# Binding a helical surface of a clostridial HepT toxin

A binder for this site has to cover a long, largely hydrophobic stretch of helices while accommodating the charged side chains along its edges. The target is a HepT family RNase toxin from a type VII toxin-antitoxin system in Clostridia, and the binder is a 66-residue minibinder. All structures and effects on binding here are a prediction model's estimates, not measurements.

Target sequence: MLKGAAERYLQLCIETCINIGSRIISLEQFTKNISVPETYADVFEILKDIGLIDEEFSKNLKNMAKFRNKLVHMYWELDDTIVYDIIKNNLGDVEEFMRISAEYIKNNSHM

Starting binder: MSEERRALVRDWLKAFLFIQKLRFRELGRTREQVVRITVSYFEDLDEDELAEVEELAEEAVEEVFS

Predicted complex (target, then binder):
Amino acid sequence: MLKGAAERYLQLCIETCINIGSRIISLEQFTKNISVPETYADVFEILKDIGLIDEEFSKNLKNMAKFRNKLVHMYWELDDTIVYDIIKNNLGDVEEFMRISAEYIKNNSHM
Amino acid sequence: MSEERRALVRDWLKAFLFIQKLRFRELGRTREQVVRITVSYFEDLDEDELAEVEELAEEAVEEVFS
Repeated sequence: MLKGAAERYLQLCIETCINIGSRIISLEQFTKNISVPETYADVFEILKDIGLIDEEFSKNLKNMAKFRNKLVHMYWELDDTIVYDIIKNNLGDVEEFMRISAEYIKNNSHM
Repeated sequence: MSEERRALVRDWLKAFLFIQKLRFRELGRTREQVVRITVSYFEDLDEDELAEVEELAEEAVEEVFS
């Protein structure tokens, strides 16, 4: 796998998960008194607070958001082995978040 | 569906497709398989909304795989 492409798609995956979370929060704010996220990590903490994800998974997703900052600022320090390990470890979290968010979308048909 | 739900679905589709790009060599999925799998996540939706999801999926595939 080309190094730059894998890092870019991993960064985009993480950013899009954050965007999904932010949109869910905005929709929930319509009917609830929910804090406005100030950081990427805040998004996943708030999703835990509203009950969409549990505390352990929220912690995993917050760590993923922090890693995204590393991808943006220090990508030249990442070798192929590190990138592969991160893809293996974080892609499962992304895929689980995708399943959870799809269920949210289906269950909120009157949004 | 509402514009807010469409935006959620669109972002969901982008994330899903980025995952497919990362795992393409492992999974070996075609464009049609990717669209079908995407739609299967939403198959409980009514017929009109599912048609909208399919439309968004095809648009996202064109954007990401172009």

The binder lays its first helix along the target, and a later loop reaches the target's C-terminal helix. Each mutant is made from the best design so far and compared with it.

## The first helix and the loop that follows it

The first change is R25E, at a binder loop arginine that only grazes target M1. The predicted interaction gains strength over the starting design, so E25 is carried forward. The glutamate has no steady target contact, but elsewhere binder Q20 gains a hydrogen bond to target E95, and binder I19 gains a backbone hydrogen bond to target Y9 and packing on M98. Some packing near the helix's start is lost. The benefit is presumably indirect, perhaps through charge or the seating of the helix.

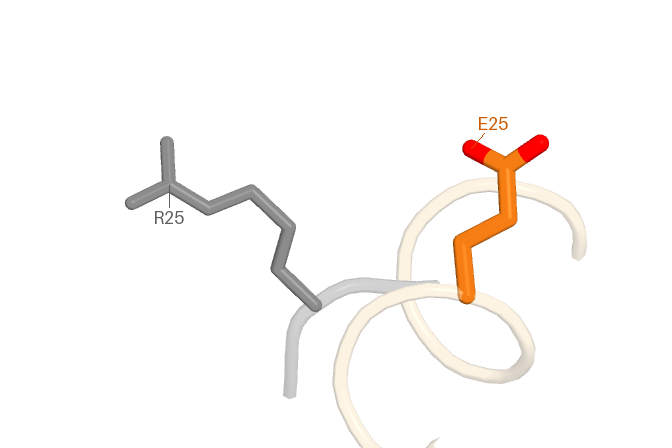
R25E, with the old binder laid onto the new pose and no target residue near enough to draw; close-ups show old side chains in gray, new ones in orange and target residues in blue. Dashes in these pictures mark polar contacts in a single prediction; the description keeps to bonds found in a majority of the models.

F18Y adds a hydroxyl to a binder ring that rests on target Y9, L12 and C13. Predicted binding is essentially unaffected, and F18 stays. The tyrosine only brushes target Y9, which suggests that close packing of this ring is not essential.

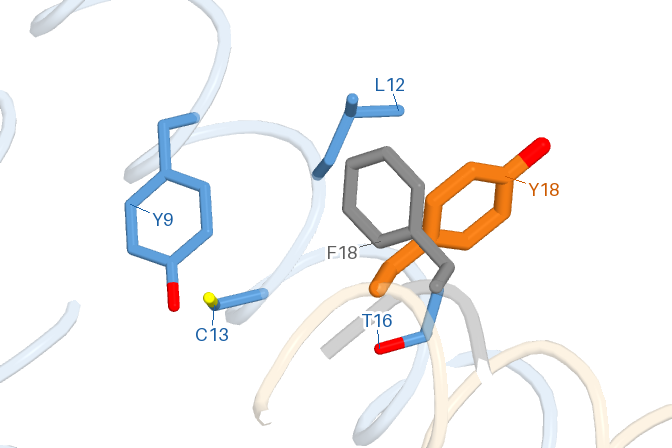
F18Y beside target Y9, L12, C13 and T16.

W12N/I19F alters two binder helix positions. W12 lies against target M98, S101, A102 and I105, with hydrogen bonds to S101 and the M98 backbone. I19 touches target V94 and M98 and makes its backbone bond to Y9. The model expects binding to fall sharply, and the pair is dropped. N12 keeps both hydrogen bonds but trades the broad packing for contact with target I20, while F19 sits on target L91 and V94. Losing the indole's large nonpolar face is a plausible cause, though the two changes cannot be separated.

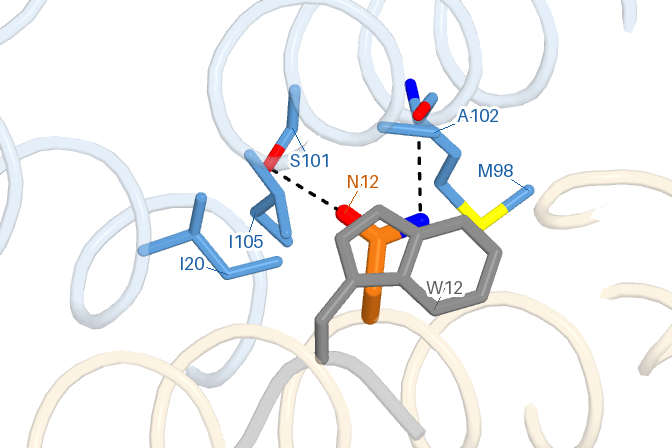
W12N among target I20, M98, S101, A102 and I105.

The next change, L8H, replaces a binder leucine tucked among target R23, I24, Y104 and I105. The predicted hold on the target is much looser, so L8 remains. Histidine still meets target R23, Y104 and I105 but loses I24. A flat, polar ring probably fits this greasy pocket poorly and is costly to strip of water.

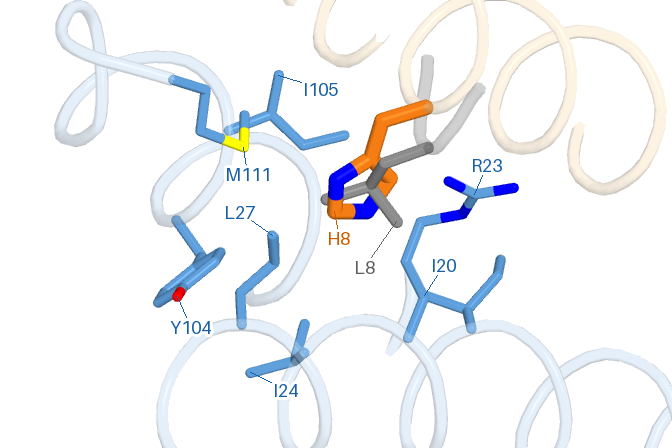
L8H with target I20, R23, I24, L27, Y104, I105 and M111.

F16Y modifies a binder ring that makes only glancing contact with target M98. By the model's reckoning, this mutant binds about as well as the best design so far, and it is not kept. Tyrosine is just as loosely engaged with M98, so the hydroxyl seems to have little to gain or disturb.

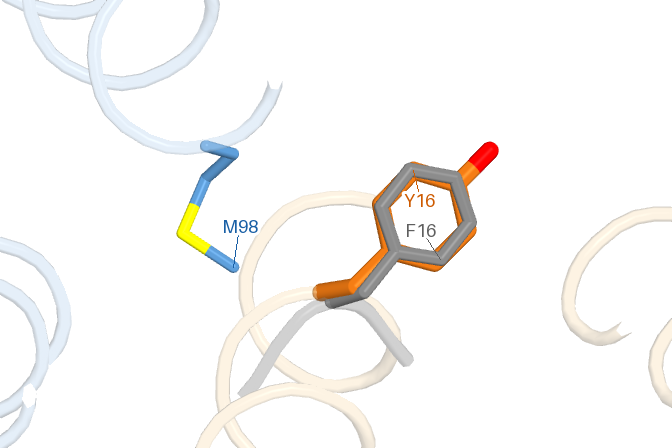
F16Y next to target M98.

F16M/F18T removes both binder rings, the one skimming target M98 and the one on target Y9, L12 and C13. Predicted potency is about level with the best design so far, which stays as it is. M16 now packs against target M98, while T18 retains only L12. A gain at one position might offset a loss at the other, but either way the aromatic ring at 18 looks dispensable here.

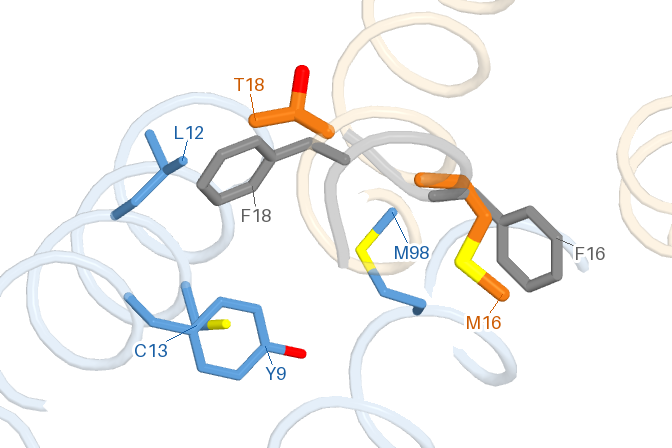
F16M/F18T with target Y9, L12, C13 and M98.

## The charged edges and nearby positions

L45R puts a positive charge in place of a binder loop leucine that leans on target K106. The modelled interaction loses a great deal of strength against the best design so far, and the change is discarded. The model cannot place this mutant with confidence, so there are no new contacts to interpret. Repulsion between the arginine and target K106 is a reasonable guess, but only that.

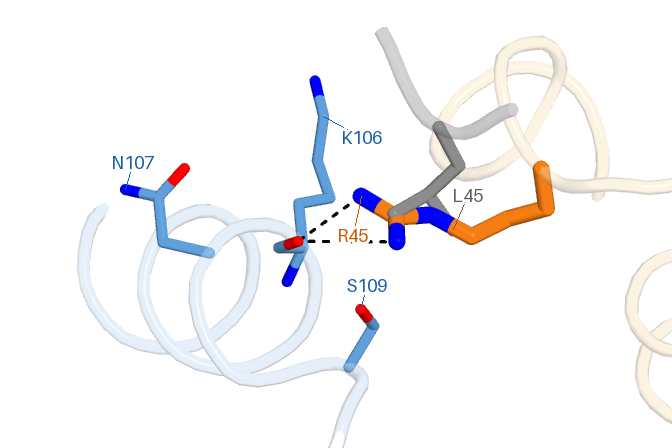
L45R near target K106, N107 and S109.

R23F replaces the binder arginine that forms a salt bridge with target E95. Predicted binding suffers badly, so the arginine stays. The phenylalanine finds nonpolar partners in target I87 and L91, but the salt bridge is gone, as is the hydrogen bond from binder Q20 to E95. The added packing apparently cannot make up for leaving that carboxylate without these partners.

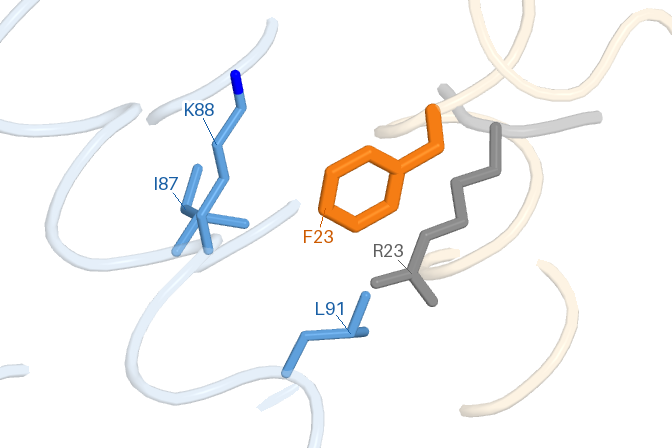
R23F with target I87, K88 and L91, the old binder laid onto the new pose.

L17I swaps isomers at a binder helix position with no steady target contact. The model expects binding to fall, and L17 is retained. Isoleucine does not engage the target either, and although neighboring contacts shift, they do not clearly explain the result. A β-branched side chain is less comfortable in a helix and may disturb the binder's own packing.

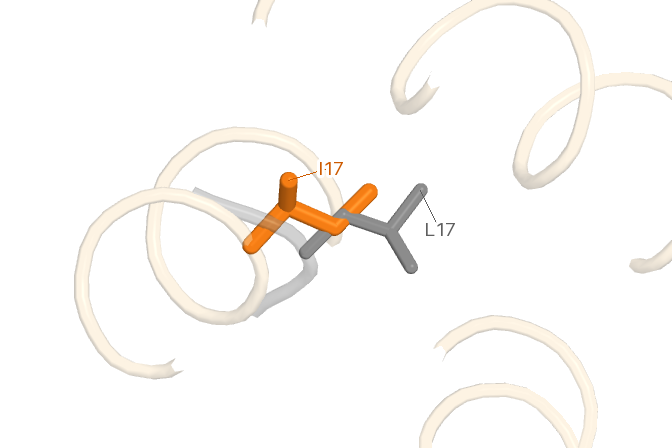
L17I, with no target residue close enough to draw.

D11E/F42Q lengthens the binder aspartate that pairs with target R23 and makes polar a binder loop residue resting on target A102 and I105. The computed hold is far looser, and neither change is kept. E11 gives up the salt bridge and hydrogen bonds to target N19 instead, while Q42 hardly reaches I105. Binder Y41 and L45 also lose their contacts with target K106. A misplaced charge and a less hydrophobic loop could each contribute.

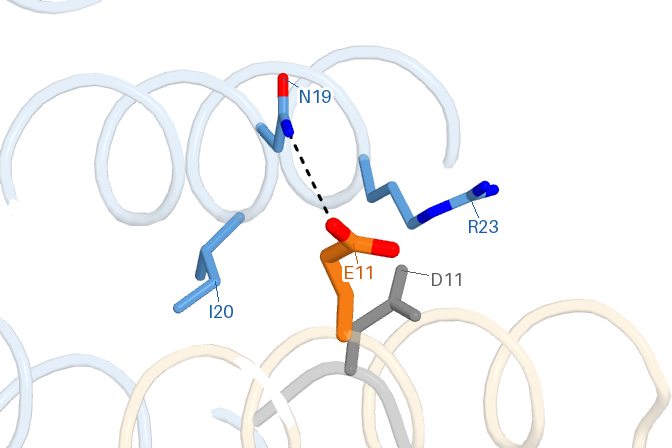
D11E with target N19, I20 and R23.

R29K exchanges one basic residue for another at a binder loop position that has no lasting contact with the target. By the model's reckoning, the mutant is as good a binder as the best design so far, and R29 stays. Lysine also remains clear of the target and preserves the charge, which probably explains the indifference.

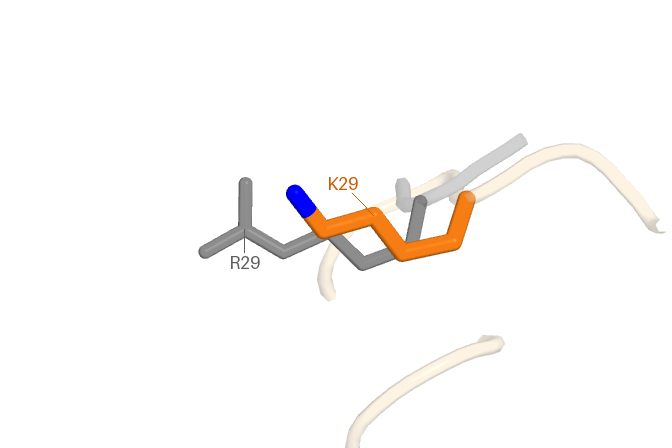
R29K, with no target residue within drawing range.

## Around target M98, A102 and I105

F16E/F42L replaces the binder ring that skims target M98 and the one lying on target A102 and I105. The mutant is predicted to be about as potent as the best design so far and is not adopted. E16 remains marginal to M98, while L42 keeps the packing on A102 and I105. Leucine seems able to do the phenylalanine's job in this patch.

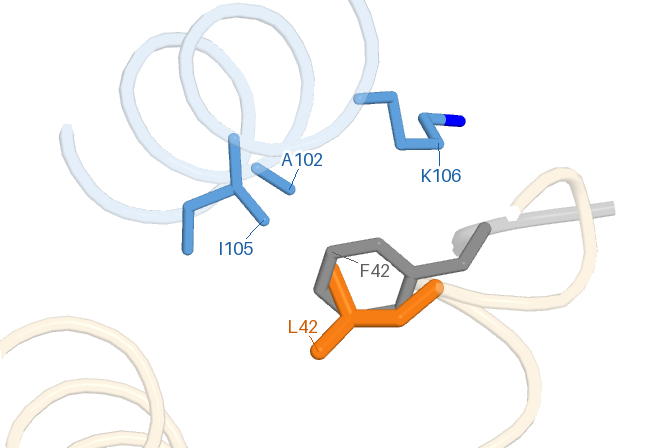
F42L against target A102, I105 and K106.

Y41P/F42L pairs the same leucine with a change to binder Y41, which touches target A102 and hydrogen bonds through its backbone to K106. The predicted interaction gains strength over the best design so far, and both changes are carried forward. P41 gives up the A102 contact but keeps the backbone bond, and L42 covers target A102 and I105. Proline may stiffen the loop in a useful shape, although neither change is tested alone.

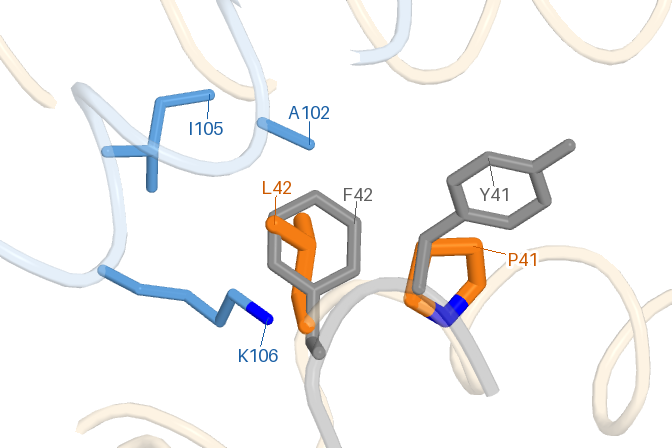
Y41P/F42L with target A102, I105 and K106.

L8I returns to the binder leucine that, in this design, touches target I20, R23, I24, L27, Y104 and I105. Predicted binding suffers, so leucine stays. Isoleucine keeps target R23, L27 and I105 but loses I20, I24 and Y104. Taken with the histidine mutant, this suggests that the pocket selects for shape as well as hydrophobicity.

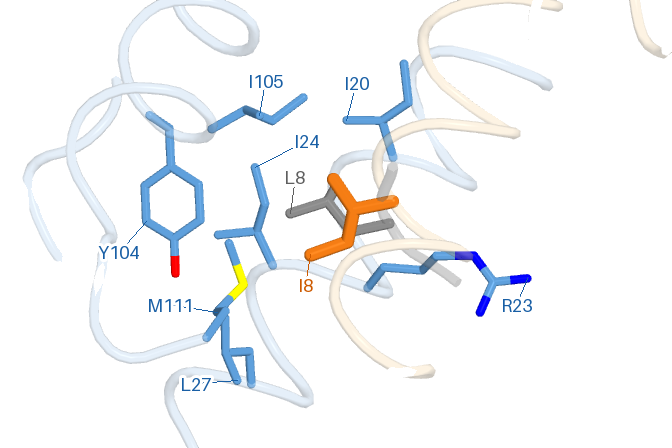
L8I among target I20, R23, I24, L27, Y104, I105 and M111.

L42A trims the binder leucine on target A102 and I105 to a methyl group. The model expects binding to fall steeply, and L42 is retained. Alanine makes no steady target contact. Since phenylalanine and leucine both cover this patch, while alanine and glutamine do not, the position appears to need nonpolar bulk.

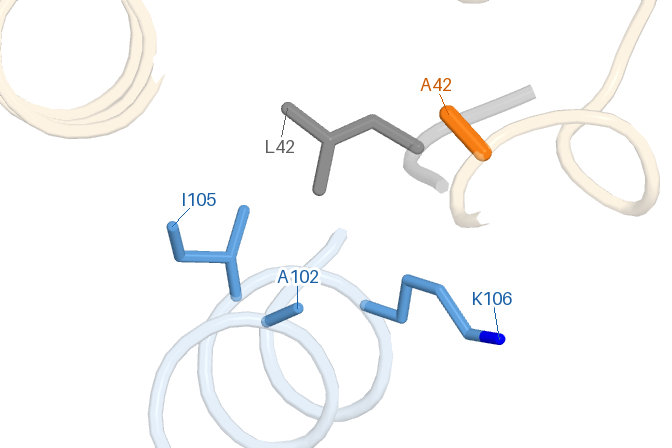
L42A beside target A102, I105 and K106.

F16M now comes on its own, replacing the binder ring that only brushes target M98. The predicted hold is tighter, and M16 is kept. Methionine packs against M98, probably because its flexible, nonpolar chain settles where phenylalanine, tyrosine and glutamate do not. Binder A7 also gains a backbone hydrogen bond to target R23. The earlier neutral result for F16M/F18T may mean that T18 masked this benefit, though the background design differs too.

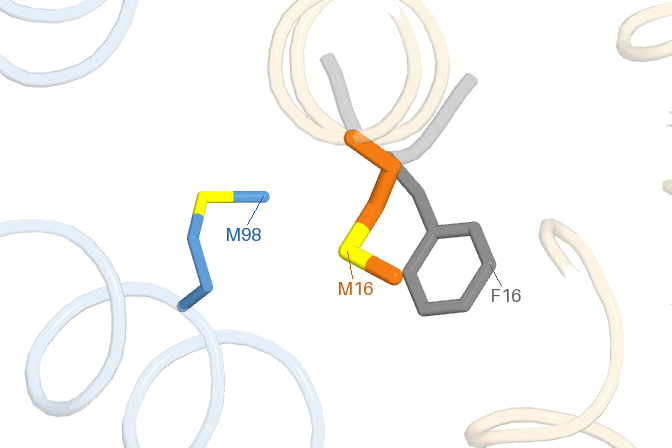
F16M against target M98.

## The interface as a whole

The best design overall carries F16M/R25E/Y41P/F42L. It is predicted to bind far better than the starting design, and its interface is modelled with confidence.

Final binder: MSEERRALVRDWLKAMLFIQKLRFEELGRTREQVVRITVSPLEDLDEDELAEVEELAEEAVEEVFS

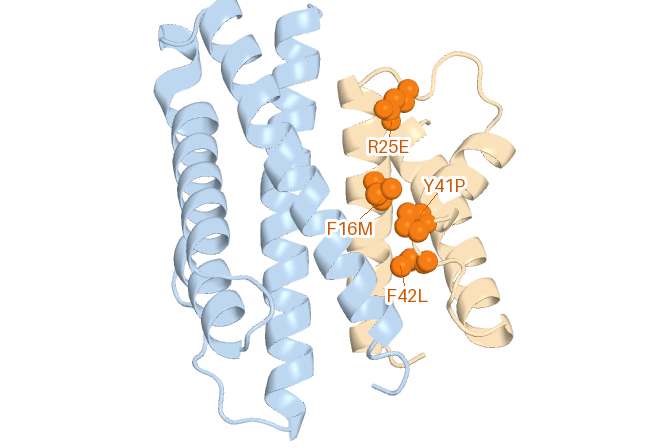
The final complex, with the target in pale blue, the binder in pale orange and side chains that differ from the start as orange spheres.

The predictions favor a hydrophobic strip with carefully fitted side chains. Binder position 8 wants leucine in the pocket formed by target I20, I24, Y104 and I105. Position 42 wants a sizeable nonpolar group on target A102 and I105, and methionine at 16 suits target M98. Tryptophan at 12 looks worth keeping for its broad packing and hydrogen bonds, though it is only changed as part of a pair. Binder A15, I19 and L22 continue the strip, without individual tests.

At the edges, the predictions favor binder R23 opposite target E95 and, less certainly, binder D11 opposite target R23. Target K106 is met by the backbone of binder P41, the charge of D44 and the side chain of L45. Glutamate is preferred to arginine at binder position 25, while positions 18 and 29 tolerate the substitutions tried.

The predictions argue against a polar or β-branched residue at binder position 8, a small or polar one at 42, arginine at 45, and trading the salt bridge at 23 for an aromatic ring. They also disfavor isoleucine at 17, even though that position makes no steady contact with the target.